Editing an antibody against a galactitol-specific phosphotransferase enzyme IIB component

A surface that mixes small hydrophobic side chains, exposed backbone and charged groups poses an awkward chemical problem: a binder must cover the greasy parts without stranding polar groups away from water. This site on the galactitol-specific phosphotransferase enzyme IIB component, from the Terrabacteria group, presented that mixture to an antibody Fv. All structures and binding effects described here were computed, not measured.

Target sequence: MKKQIIVACGGGIATSTIIASKVEKILEDNKIDASIIQCRVSEIDSHKDNADLIISSANLKKDYGVPVLQAISFISGVGVEETRKKIIEILKK

Starting design: VH: QVQLVQSGAEVKKPGSSVKVSCKASGGIFKYDVINWVRQAPGQGLEWMGGIMPQKGTTNYAQKFQGRVTITADKSTSTAYMELSSLRSEDTAVYYCARERYDDETGELISVVWGQGTTVTVSS VL: QSVLTQPPSASGTPGQRVTISCSGSSSNSGFSNVNWYQQLPGTAPKLLIYDYNKRPSGVPDRFSGSKSGTSASLAISGLQSEDEADYYCAALDVSKNEWVFGGGIKLTVL

This is the structural model for those sequences.
């Protein structure tokens, strides 16, 4: 089954683009068949019903019924492997 | 005006190690990252690696992988960078820089630099 | 390999607008998250711009950042003599997961 990932920005499009690039690399390296949707935090509810994972640099406190990861590590470059492992774990369920 | 306080200058022989300290007065926040950046005489800036002290998670530039170790002591709010197998090319000013990220937005809100530590590697 | 290229020097006169460039070696060299640093002689660097166009608190609005394609730019309007410094761009290399600095550009104010 093809997975779907939401990458949501709270502030800047550049931040969500770097997160999306990191996720694309992870999907490629692990041969996970998934699509990425970039949207604003306010638009998550429109896409969540088909999503397997939501990733943002922002602290998303709302319960979307889908796993949520805060991925500041993808911006800072520190802690990336822990975030990568969590993404793989969630997507391979 | 706030700066990180680094340990003093060091003179080292080739093949030895150096350990530089960086004290972050005002504490360490959940998403703070301490980076280490060096600058050889008359040269540009070079990122060596960084640590997220609250988790202990590190990342190193490939160039320094195997020679650099970055650690932190949360109780003293101090980060350390140790560079081993020193060569003359490692002569540089070594800076620490604290990046602070907003817990809510994930935005980088500040970067504070230490004063620099001169490490001289000579016979 | 990601390389950030900056011209070695630039100059301007007080009151002018100067643009300092930074270009990647490939179209995906990590320019989505470019930082700019100012280094005054004999001092530690200082963050001027993050996330290609955002200013941290305390940085004057005469400093601005932009990007286009594989290039990023720092603009300094109302140039002042104290702006004479070295300027570095930096970006996170997506494939290597490490920060890369440009070679730096020496700005002279004449």
């Amino acid at each position: 089954m093809k997975k779907q990932i939401i990458v949501a920005c709270g502030g800047g499009i550049a931040t969500s683009t770097i997160i999306a690039s990191k996720v694309e690399k992870i999907l490629e390296d692990n041969k996970i068949d998934a699509s990425i949707i970039q949207c604003r935090v306010s638009e998550i509810d429109s896409h969540k019903d088909n999503a397997d994972l939501i990733i943002s640099s922002a602290n998303l406190k709302k319960d979307y019924g889908v796993p949520v990861l805060q991925a500041i590590s993808f911006i800072s470059g520190v802690g990336v492997e822990e975030t990568r492992k969590k993404i793989i774990e969630i997507l391979k369920k | 005006q706030v700066q990180l306080v680094q340990s003093g200058a060091e003179v080292k022989k080739p093949g030895s190690s150096v350990k530089v300290s960086c004290k972050a007065s005002g504490g360490i926040f959940k998403y703070d990252v301490i980076n280490w950046v060096r600058q050889a005489p008359g040269q540009g800036l070079e990122w060596m690696g960084g640590i997220m002290p609250q988790k202990g998670t590190t990342n190193y530039a490939q160039k320094f992988q195997g020679r650099v170790t970055i650690t932190a002591d949360k109780s003293t709010s101090t980060a350390y960078m140790e560079l081993s197998s020193l060569r003359s090319e490692d002569t540089a000013v070594y800076y620490c820089a604290r990046e602070r990220y907003d817990d809510e937005t994930g935005e980088l809100i500040s970067v504070v630099w230490g004063q620099g530590t001169t490490v001289t590697v000579s016979s | 390999q990601s390389v950030l290229t900056q011209p070695p020097s630039a100059s301007g006169t007080p009151g002018q607008r100067v643009t300092i460039s930074c270009s990647g070696s490939s179209s995906n060299s990590g320019f989505s998250n470019v930082n700019w640093y100012q280094q005054l002689p004999g001092t530690a660097p200082k963050l001027l711009i993050y996330d290609y166009n955002k200013r941290p608190s305390g940085v004057p609005d005469r400093f601005s950042g932009s990007k286009s394609g594989t290039s990023a730019s720092l603009a300094i309007s109302g140039l002042q003599s104290e702006d004479e410094a070295d300027y570095y761009c930096a970006a996170l290399d997506v494939s290597k997961n490490e920060w890369v600095f440009g070679g730096g550009i020496k700005l002279t104010v004449l």

Numbering runs sequentially along each chain, and binder residues are labelled heavy or light. At the start, the heavy chain's binding loops (CDRs) met target Val78, Ile72, Gln70, Asn59 and Lys61, while the light chain reached the target helix bearing Ala14 and Lys22. Both chains touched target Ser76 and Gly77.

Round 1 made heavy Asp103Glu in CDR-H3, where the aspartate's backbone hydrogen-bonded to target Gln70. The modelled interaction got stronger, and this became the current lead. Glutamate kept that bond, neighbouring heavy Glu104 gained one to target Asn59, and heavy Lys55 no longer sat near target Lys86, although heavy Tyr31 lost its packing against target Gln70. The benefit was probably indirect.

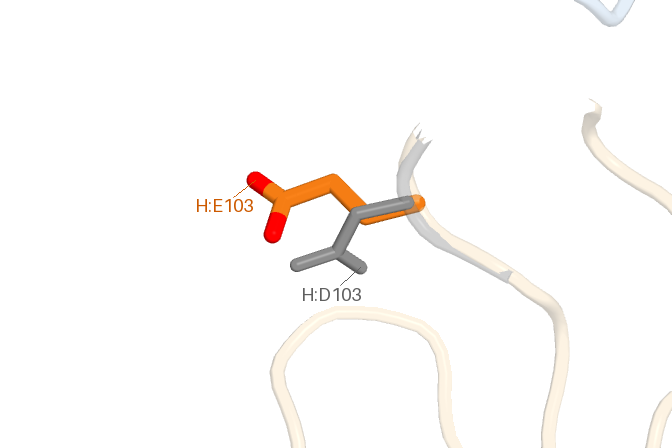
Heavy Asp103Glu, with the old side chain gray and the new one orange; target residues, blue in other close-ups, are too distant to be drawn. Each close-up shows one of several predicted models, with close polar atoms joined by dashes; the discussion ignores those that don't recur across predictions.

Round 2 tried heavy Thr57Tyr in CDR-H2, where threonine rested against target Gly79. The result was a better predicted binder, and the edit was carried forward. Tyrosine kept that contact and also reached target Glu82, suggesting that its broad ring covered surface beyond threonine's reach.

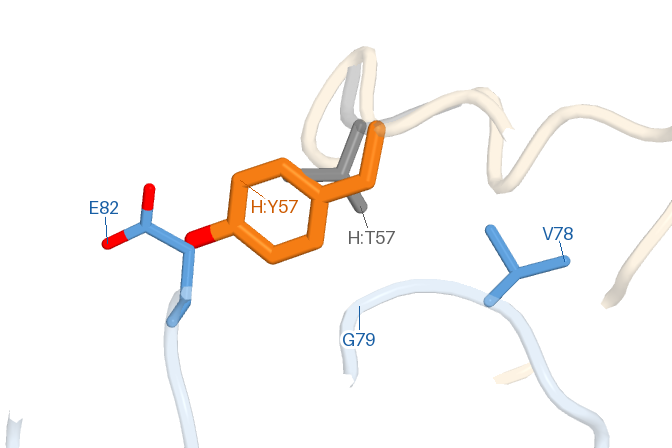
Heavy Thr57Tyr beside target Val78, Gly79 and Glu82.

In round 3, light Ser32Ile replaced a CDR-L1 serine that grazed target Ala14, Thr17 and Ile18. The modelled interaction weakened. Isoleucine settled against target Ile18 and light Asn33 bonded to the backbone of target Ile75, but light Val94 lost its backbone hydrogen bond to target Lys22. The branched side chain may have shifted the light chain's fit for too little return.

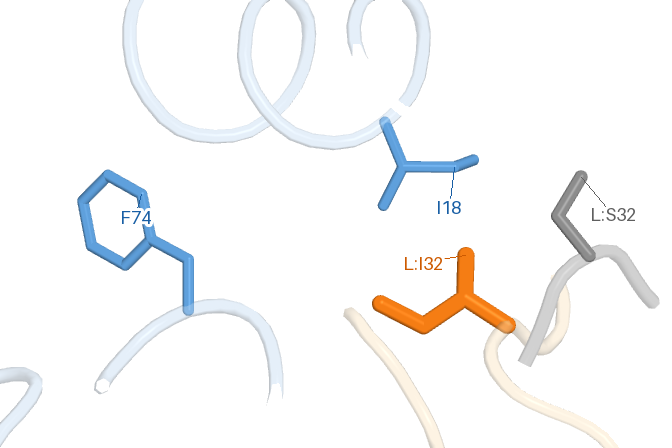
Light Ser32Ile near target Ile18 and Phe74, with the old binder laid onto the new pose.

Round 4 combined light Lys54Tyr, Leu92Glu and Ser95Asp. The CDR-L2 lysine had skimmed target Gly11 and Gly12; in CDR-L3, the leucine lay against target Gly77 and the serine had no lasting partner. This was a far poorer predicted binder than the current lead. The glutamate and aspartate formed salt bridges with target Lys22 and Lys25, respectively, and the tyrosine replaced light Tyr52 against target Ala14. However, light Val94 lost its hold on target Lys22. The new charge pairs apparently did not repay the disruption, though no single edit could be blamed.

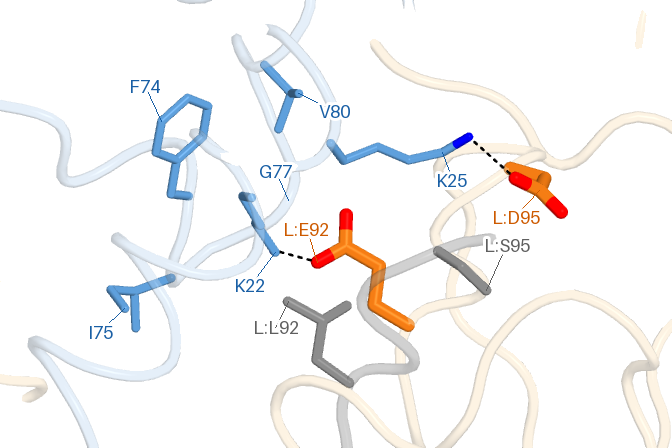
Light Leu92Glu and Ser95Asp with target Lys22, Lys25 and Gly77.

Round 5 introduced heavy Thr58Trp at a CDR-H2 position only brushing target Val78. The modelled interaction became much weaker. Tryptophan added no contact, and light Asn97 lost its hydrogen bond to the backbone of target Gly77. The bulky ring may have disturbed neighbouring loops, but the contacts hardly explained so large a loss.

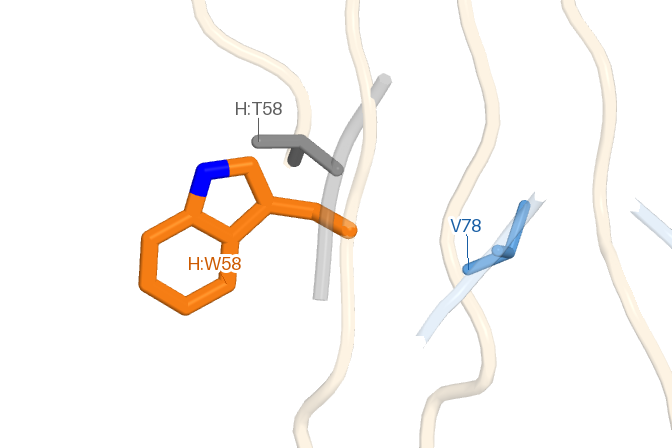
Heavy Thr58Trp near target Val78.

Round 6 tested heavy Val33Tyr in CDR-H1, where valine sat against target Val78. A poorer predicted binder resulted. Tyrosine kept that contact and added target Ile72 and Ser76, so lost contacts were not the explanation. Perhaps it crowded a patch that heavy Tyr101 already covered.

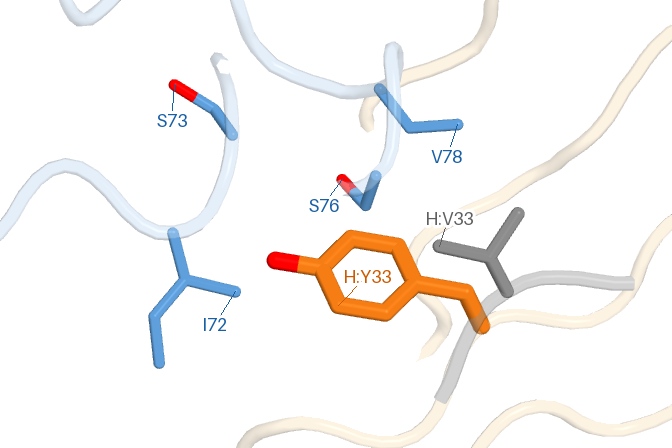
Heavy Val33Tyr among target Ile72, Ser73, Ser76 and Val78.

Round 7 made light Ser32Trp, replacing the serine that lightly touched the target helix. The modelled interaction stayed about as strong, and the edit was not kept. Tryptophan spread across target Ala14, Thr17 and Ile18, while the bond from light Val94 to target Lys22 disappeared. Its wider coverage may have offset a cost that isoleucine could not.

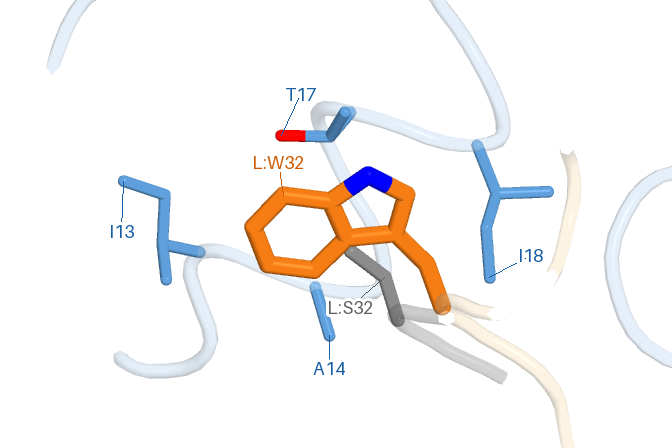
Light Ser32Trp with target Ile13, Ala14, Thr17 and Ile18.

In round 8, light Leu92Phe changed the residue lying against target Gly77. Predicted binding was essentially unchanged, so leucine stayed. Phenylalanine contacted both target Gly77 and Lys22, but their respective hydrogen bonds with light Asn97 and light Val94 were lost. Added packing seemed to balance lost polar contacts.

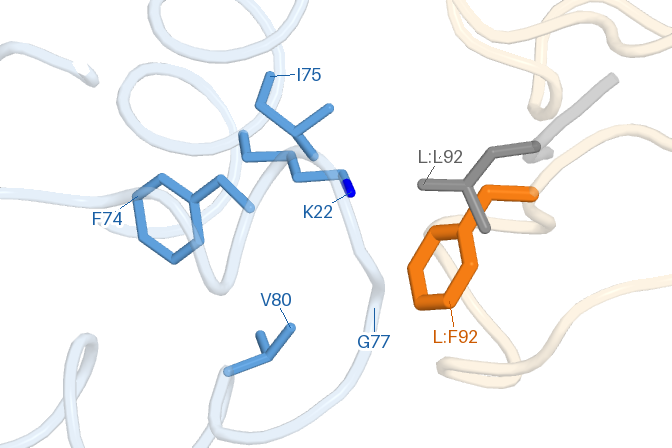
Light Leu92Phe near target Lys22, Gly77 and Val80.

Round 9 reversed a charge with heavy Glu104Arg. This CDR-H3 glutamate had hydrogen-bonded to target Asn59 and formed a salt bridge with target Lys61. The modelled interaction got weaker. Arginine retained only the backbone-to-backbone bond with target Asn59, which suggested that the acidic side chain mattered: a positive group cannot pair with lysine and may repel it.

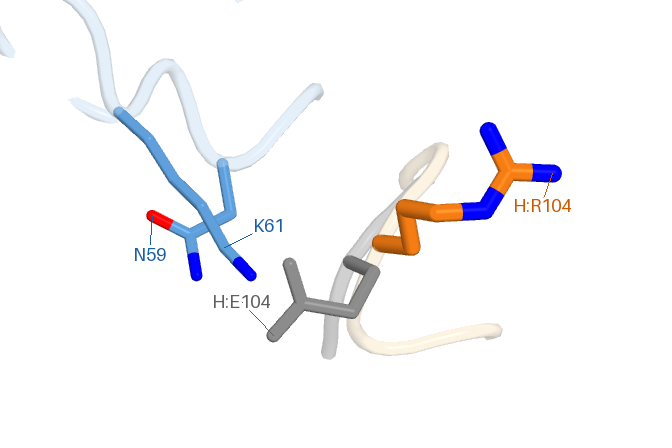
Heavy Glu104Arg beside target Asn59 and Lys61.

Round 10 joined heavy Tyr101Phe with light Ser32Thr and Leu92Tyr. The CDR-H3 tyrosine had covered target Ile72 and Ser76, the serine had grazed the target helix, and the leucine had met target Gly77. The variant was a comparable predicted binder and was not adopted. Phenylalanine added target Ile75, the new tyrosine added target Lys22, and threonine made only glancing contact. Light Asn33 gained hydrogen bonds as light Val94 let go of target Lys22, so gains and losses may have cancelled.

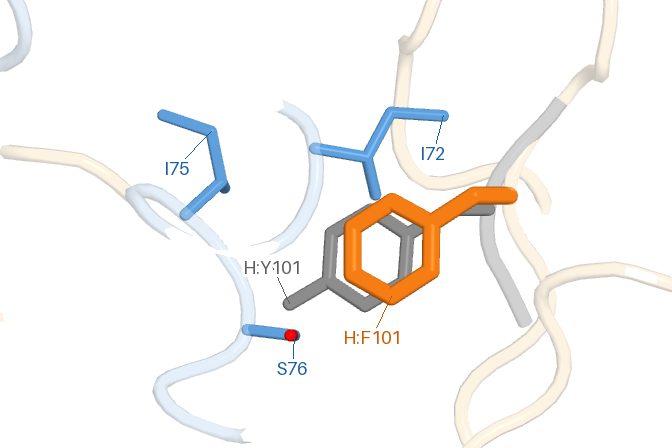
Heavy Tyr101Phe with target Ile72, Ile75 and Ser76.

Round 11 brought together heavy Ile51Met, heavy Gly106Ile and light Ser32Met. The old residues had faint contacts: the CDR-H2 isoleucine with target Val78, the CDR-H3 glycine with target Ser57 and Ile72, and the serine with the target helix. The modelled interaction weakened greatly. Heavy Met51 remained peripheral, light Met32 met target Ile18, and heavy Ile106 pressed against target Ser57, Ala58, Gln70 and Ile72. Meanwhile, heavy Glu103 lost its bond to target Gln70, and heavy Glu104 lost its salt bridge and a hydrogen bond. Replacing the flexible glycine plausibly displaced CDR-H3, although that edit was not tested alone.

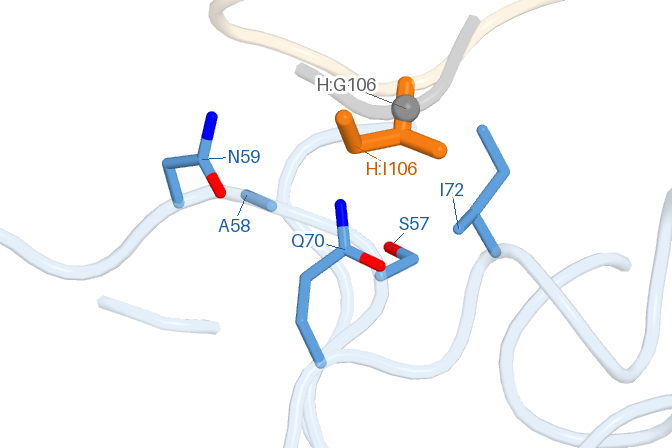
Heavy Gly106Ile among target Ser57, Ala58, Asn59, Gln70 and Ile72.

Round 12 combined heavy Lys30Gly, heavy Lys55Tyr and light Asn97Asp. Neither lysine, in CDR-H1 and CDR-H2, consistently touched the target. The CDR-L3 asparagine hydrogen-bonded to target Lys22 and the backbone of target Gly77, and leaned on target Val80. This was a better predicted binder, and all three edits entered the current lead. Aspartate gave up target Gly77 but stayed against target Val80 and formed a salt bridge with target Lys22. Neither new heavy residue made a lasting contact. The salt bridge may have helped, as may shedding positive charge, but their contributions could not be separated.

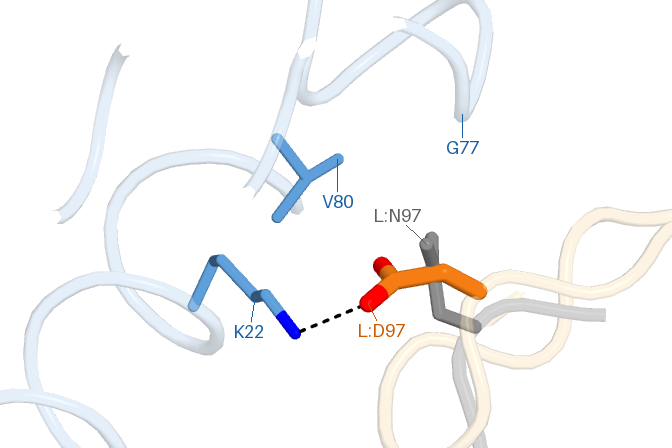
Light Asn97Asp with target Lys22, Gly77 and Val80.

Round 13 tried light Ser95Met, where serine now just reached target Lys25. The modelled interaction held level, and the edit was left out. Methionine lay against that lysine, but contact with a flexible, charged side chain probably offered little.

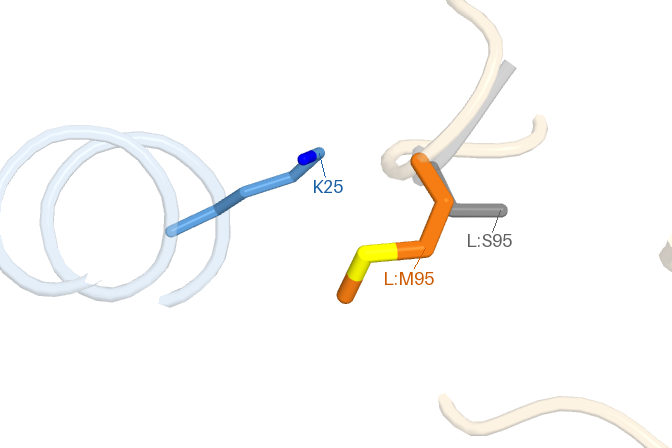
Light Ser95Met beside target Lys25.

In round 14, heavy Phe29Tyr altered a CDR-H1 residue with no regular target partner. It gave neither a better nor a poorer predicted binder, and phenylalanine remained. Tyrosine also stayed clear of the target, presumably leaving its hydroxyl nothing to contribute.

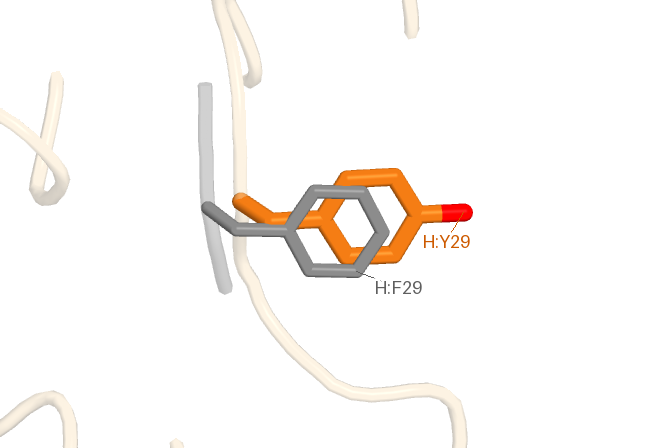
Heavy Phe29Tyr, with no target residue near enough to be drawn.

Round 15 tested light Leu92Glu alone, replacing the leucine against target Gly77. The modelled interaction was weaker than the current lead's. Glutamate again paired with target Lys22, and light Val94 lost its backbone bond to that lysine. Phenylalanine had cost the same bond without a net penalty, so the likelier problem was stripping water from a charge in a position suited to nonpolar packing.

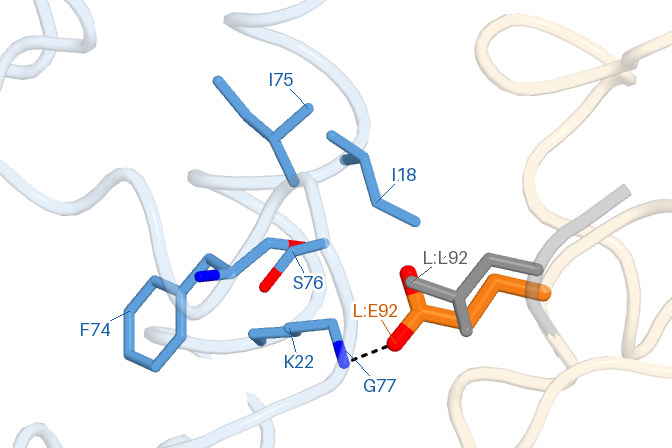
Light Leu92Glu near target Ile18, Lys22 and Gly77.

Round 16 made heavy Gly50Tyr, Ile51Val and Thr58Ile, all at CDR-H2 positions on the fringe of target Val78. The outcome was a much poorer predicted binder. The complex could not be modelled reliably, so no new contacts could be assigned. A ring in place of glycine may have lacked room, but that remained a guess.

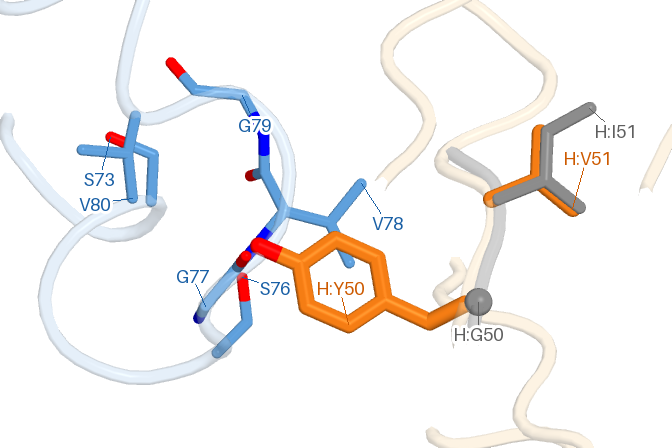
Heavy Gly50Tyr and Ile51Val near target Ser76, Gly77 and Val78, with the variant laid onto the earlier design's pose.

Round 17 grouped heavy Phe29Tyr, heavy Met52Glu and light Ser32Ile. In the current lead, the phenylalanine had no target partner, the CDR-H2 methionine covered target Val78, and the serine now nestled against target Ala14 and Ile18. The modelled interaction got weaker. Tyrosine remained out of contact, glutamate scarcely reached target Val78, and isoleucine met target Ile18 and Lys22. Losing hydrophobic cover may have hurt, but the isoleucine edit had already been unfavorable alone.

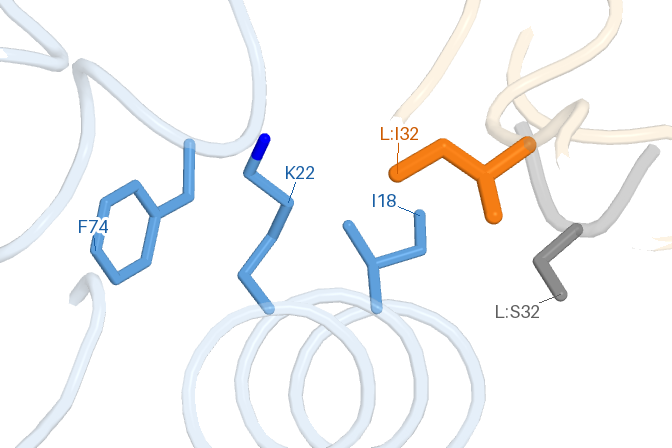
Light Ser32Ile with target Ile18, Lys22 and Phe74, the old binder laid onto the new pose.

Round 18 combined heavy Met52Glu, heavy Pro53Leu and light Ser32Ile. The methionine and serine had the contacts just described, while the CDR-H2 proline had no stable one. This variant was a poorer predicted binder. Glutamate stayed against target Val78, leucine found no partner, isoleucine met target Ile18, and light Tyr52 left target Ala14. A charge beside valine, a looser loop or the isoleucine could each have contributed.

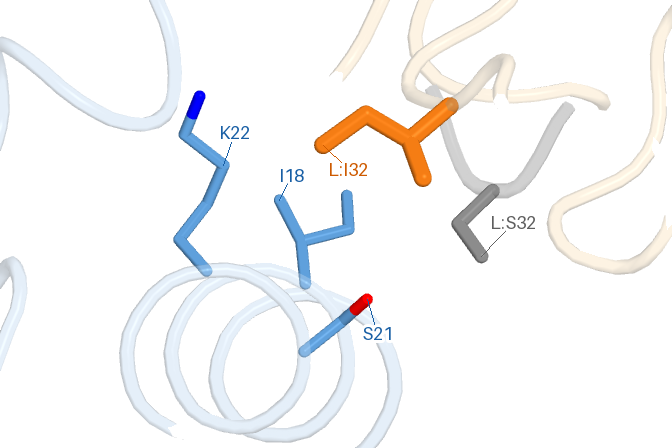
Light Ser32Ile with target Ile18, Ser21 and Lys22, the old binder laid onto the new pose.

The best design overall came from round 12 and carried heavy Lys30Gly, Lys55Tyr, Thr57Tyr and Asp103Glu with light Asn97Asp. It was a far better predicted binder than the starting design, with a confidently modelled interface.

Final design: VH: QVQLVQSGAEVKKPGSSVKVSCKASGGIFGYDVINWVRQAPGQGLEWMGGIMPQYGYTNYAQKFQGRVTITADKSTSTAYMELSSLRSEDTAVYYCARERYDEETGELISVVWGQGTTVTVSS VL: QSVLTQPPSASGTPGQRVTISCSGSSSNSGFSNVNWYQQLPGTAPKLLIYDYNKRPSGVPDRFSGSKSGTSASLAISGLQSEDEADYYCAALDVSKDEWVFGGGIKLTVL

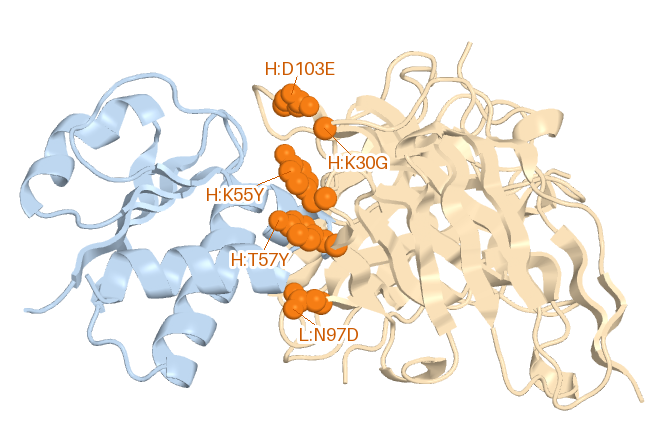
The whole final complex, with the target pale blue, the binder pale orange and side chains that differ from the start as orange spheres.

Taken together, the predictions favored moderate-sized hydrophobic side chains at heavy 33 and probably heavy 52 against target Val78, and tyrosine at heavy 57 over target Gly79 and Glu82. Aromatic rings at heavy 31 and 101 covered target Ile72, while heavy Asn59 and light Trp99 bonded to exposed target backbone, although these roles were not tested individually. In CDR-H3, the predictions favored glutamate at heavy 103 and at heavy 104, the latter facing target Lys61. Near target Lys22, they favored an uncharged packing residue at light 92 and, as part of a combined change, aspartate at light 97.

They disfavored an acid at light 92, arginine at heavy 104, isoleucine at light 32 and large rings at heavy 33 or 58. Less certainly, they favored keeping glycine at heavy 50 and 106. Extra packing or a new salt bridge often failed to strengthen the modelled interaction when existing hydrogen bonds were lost along the way.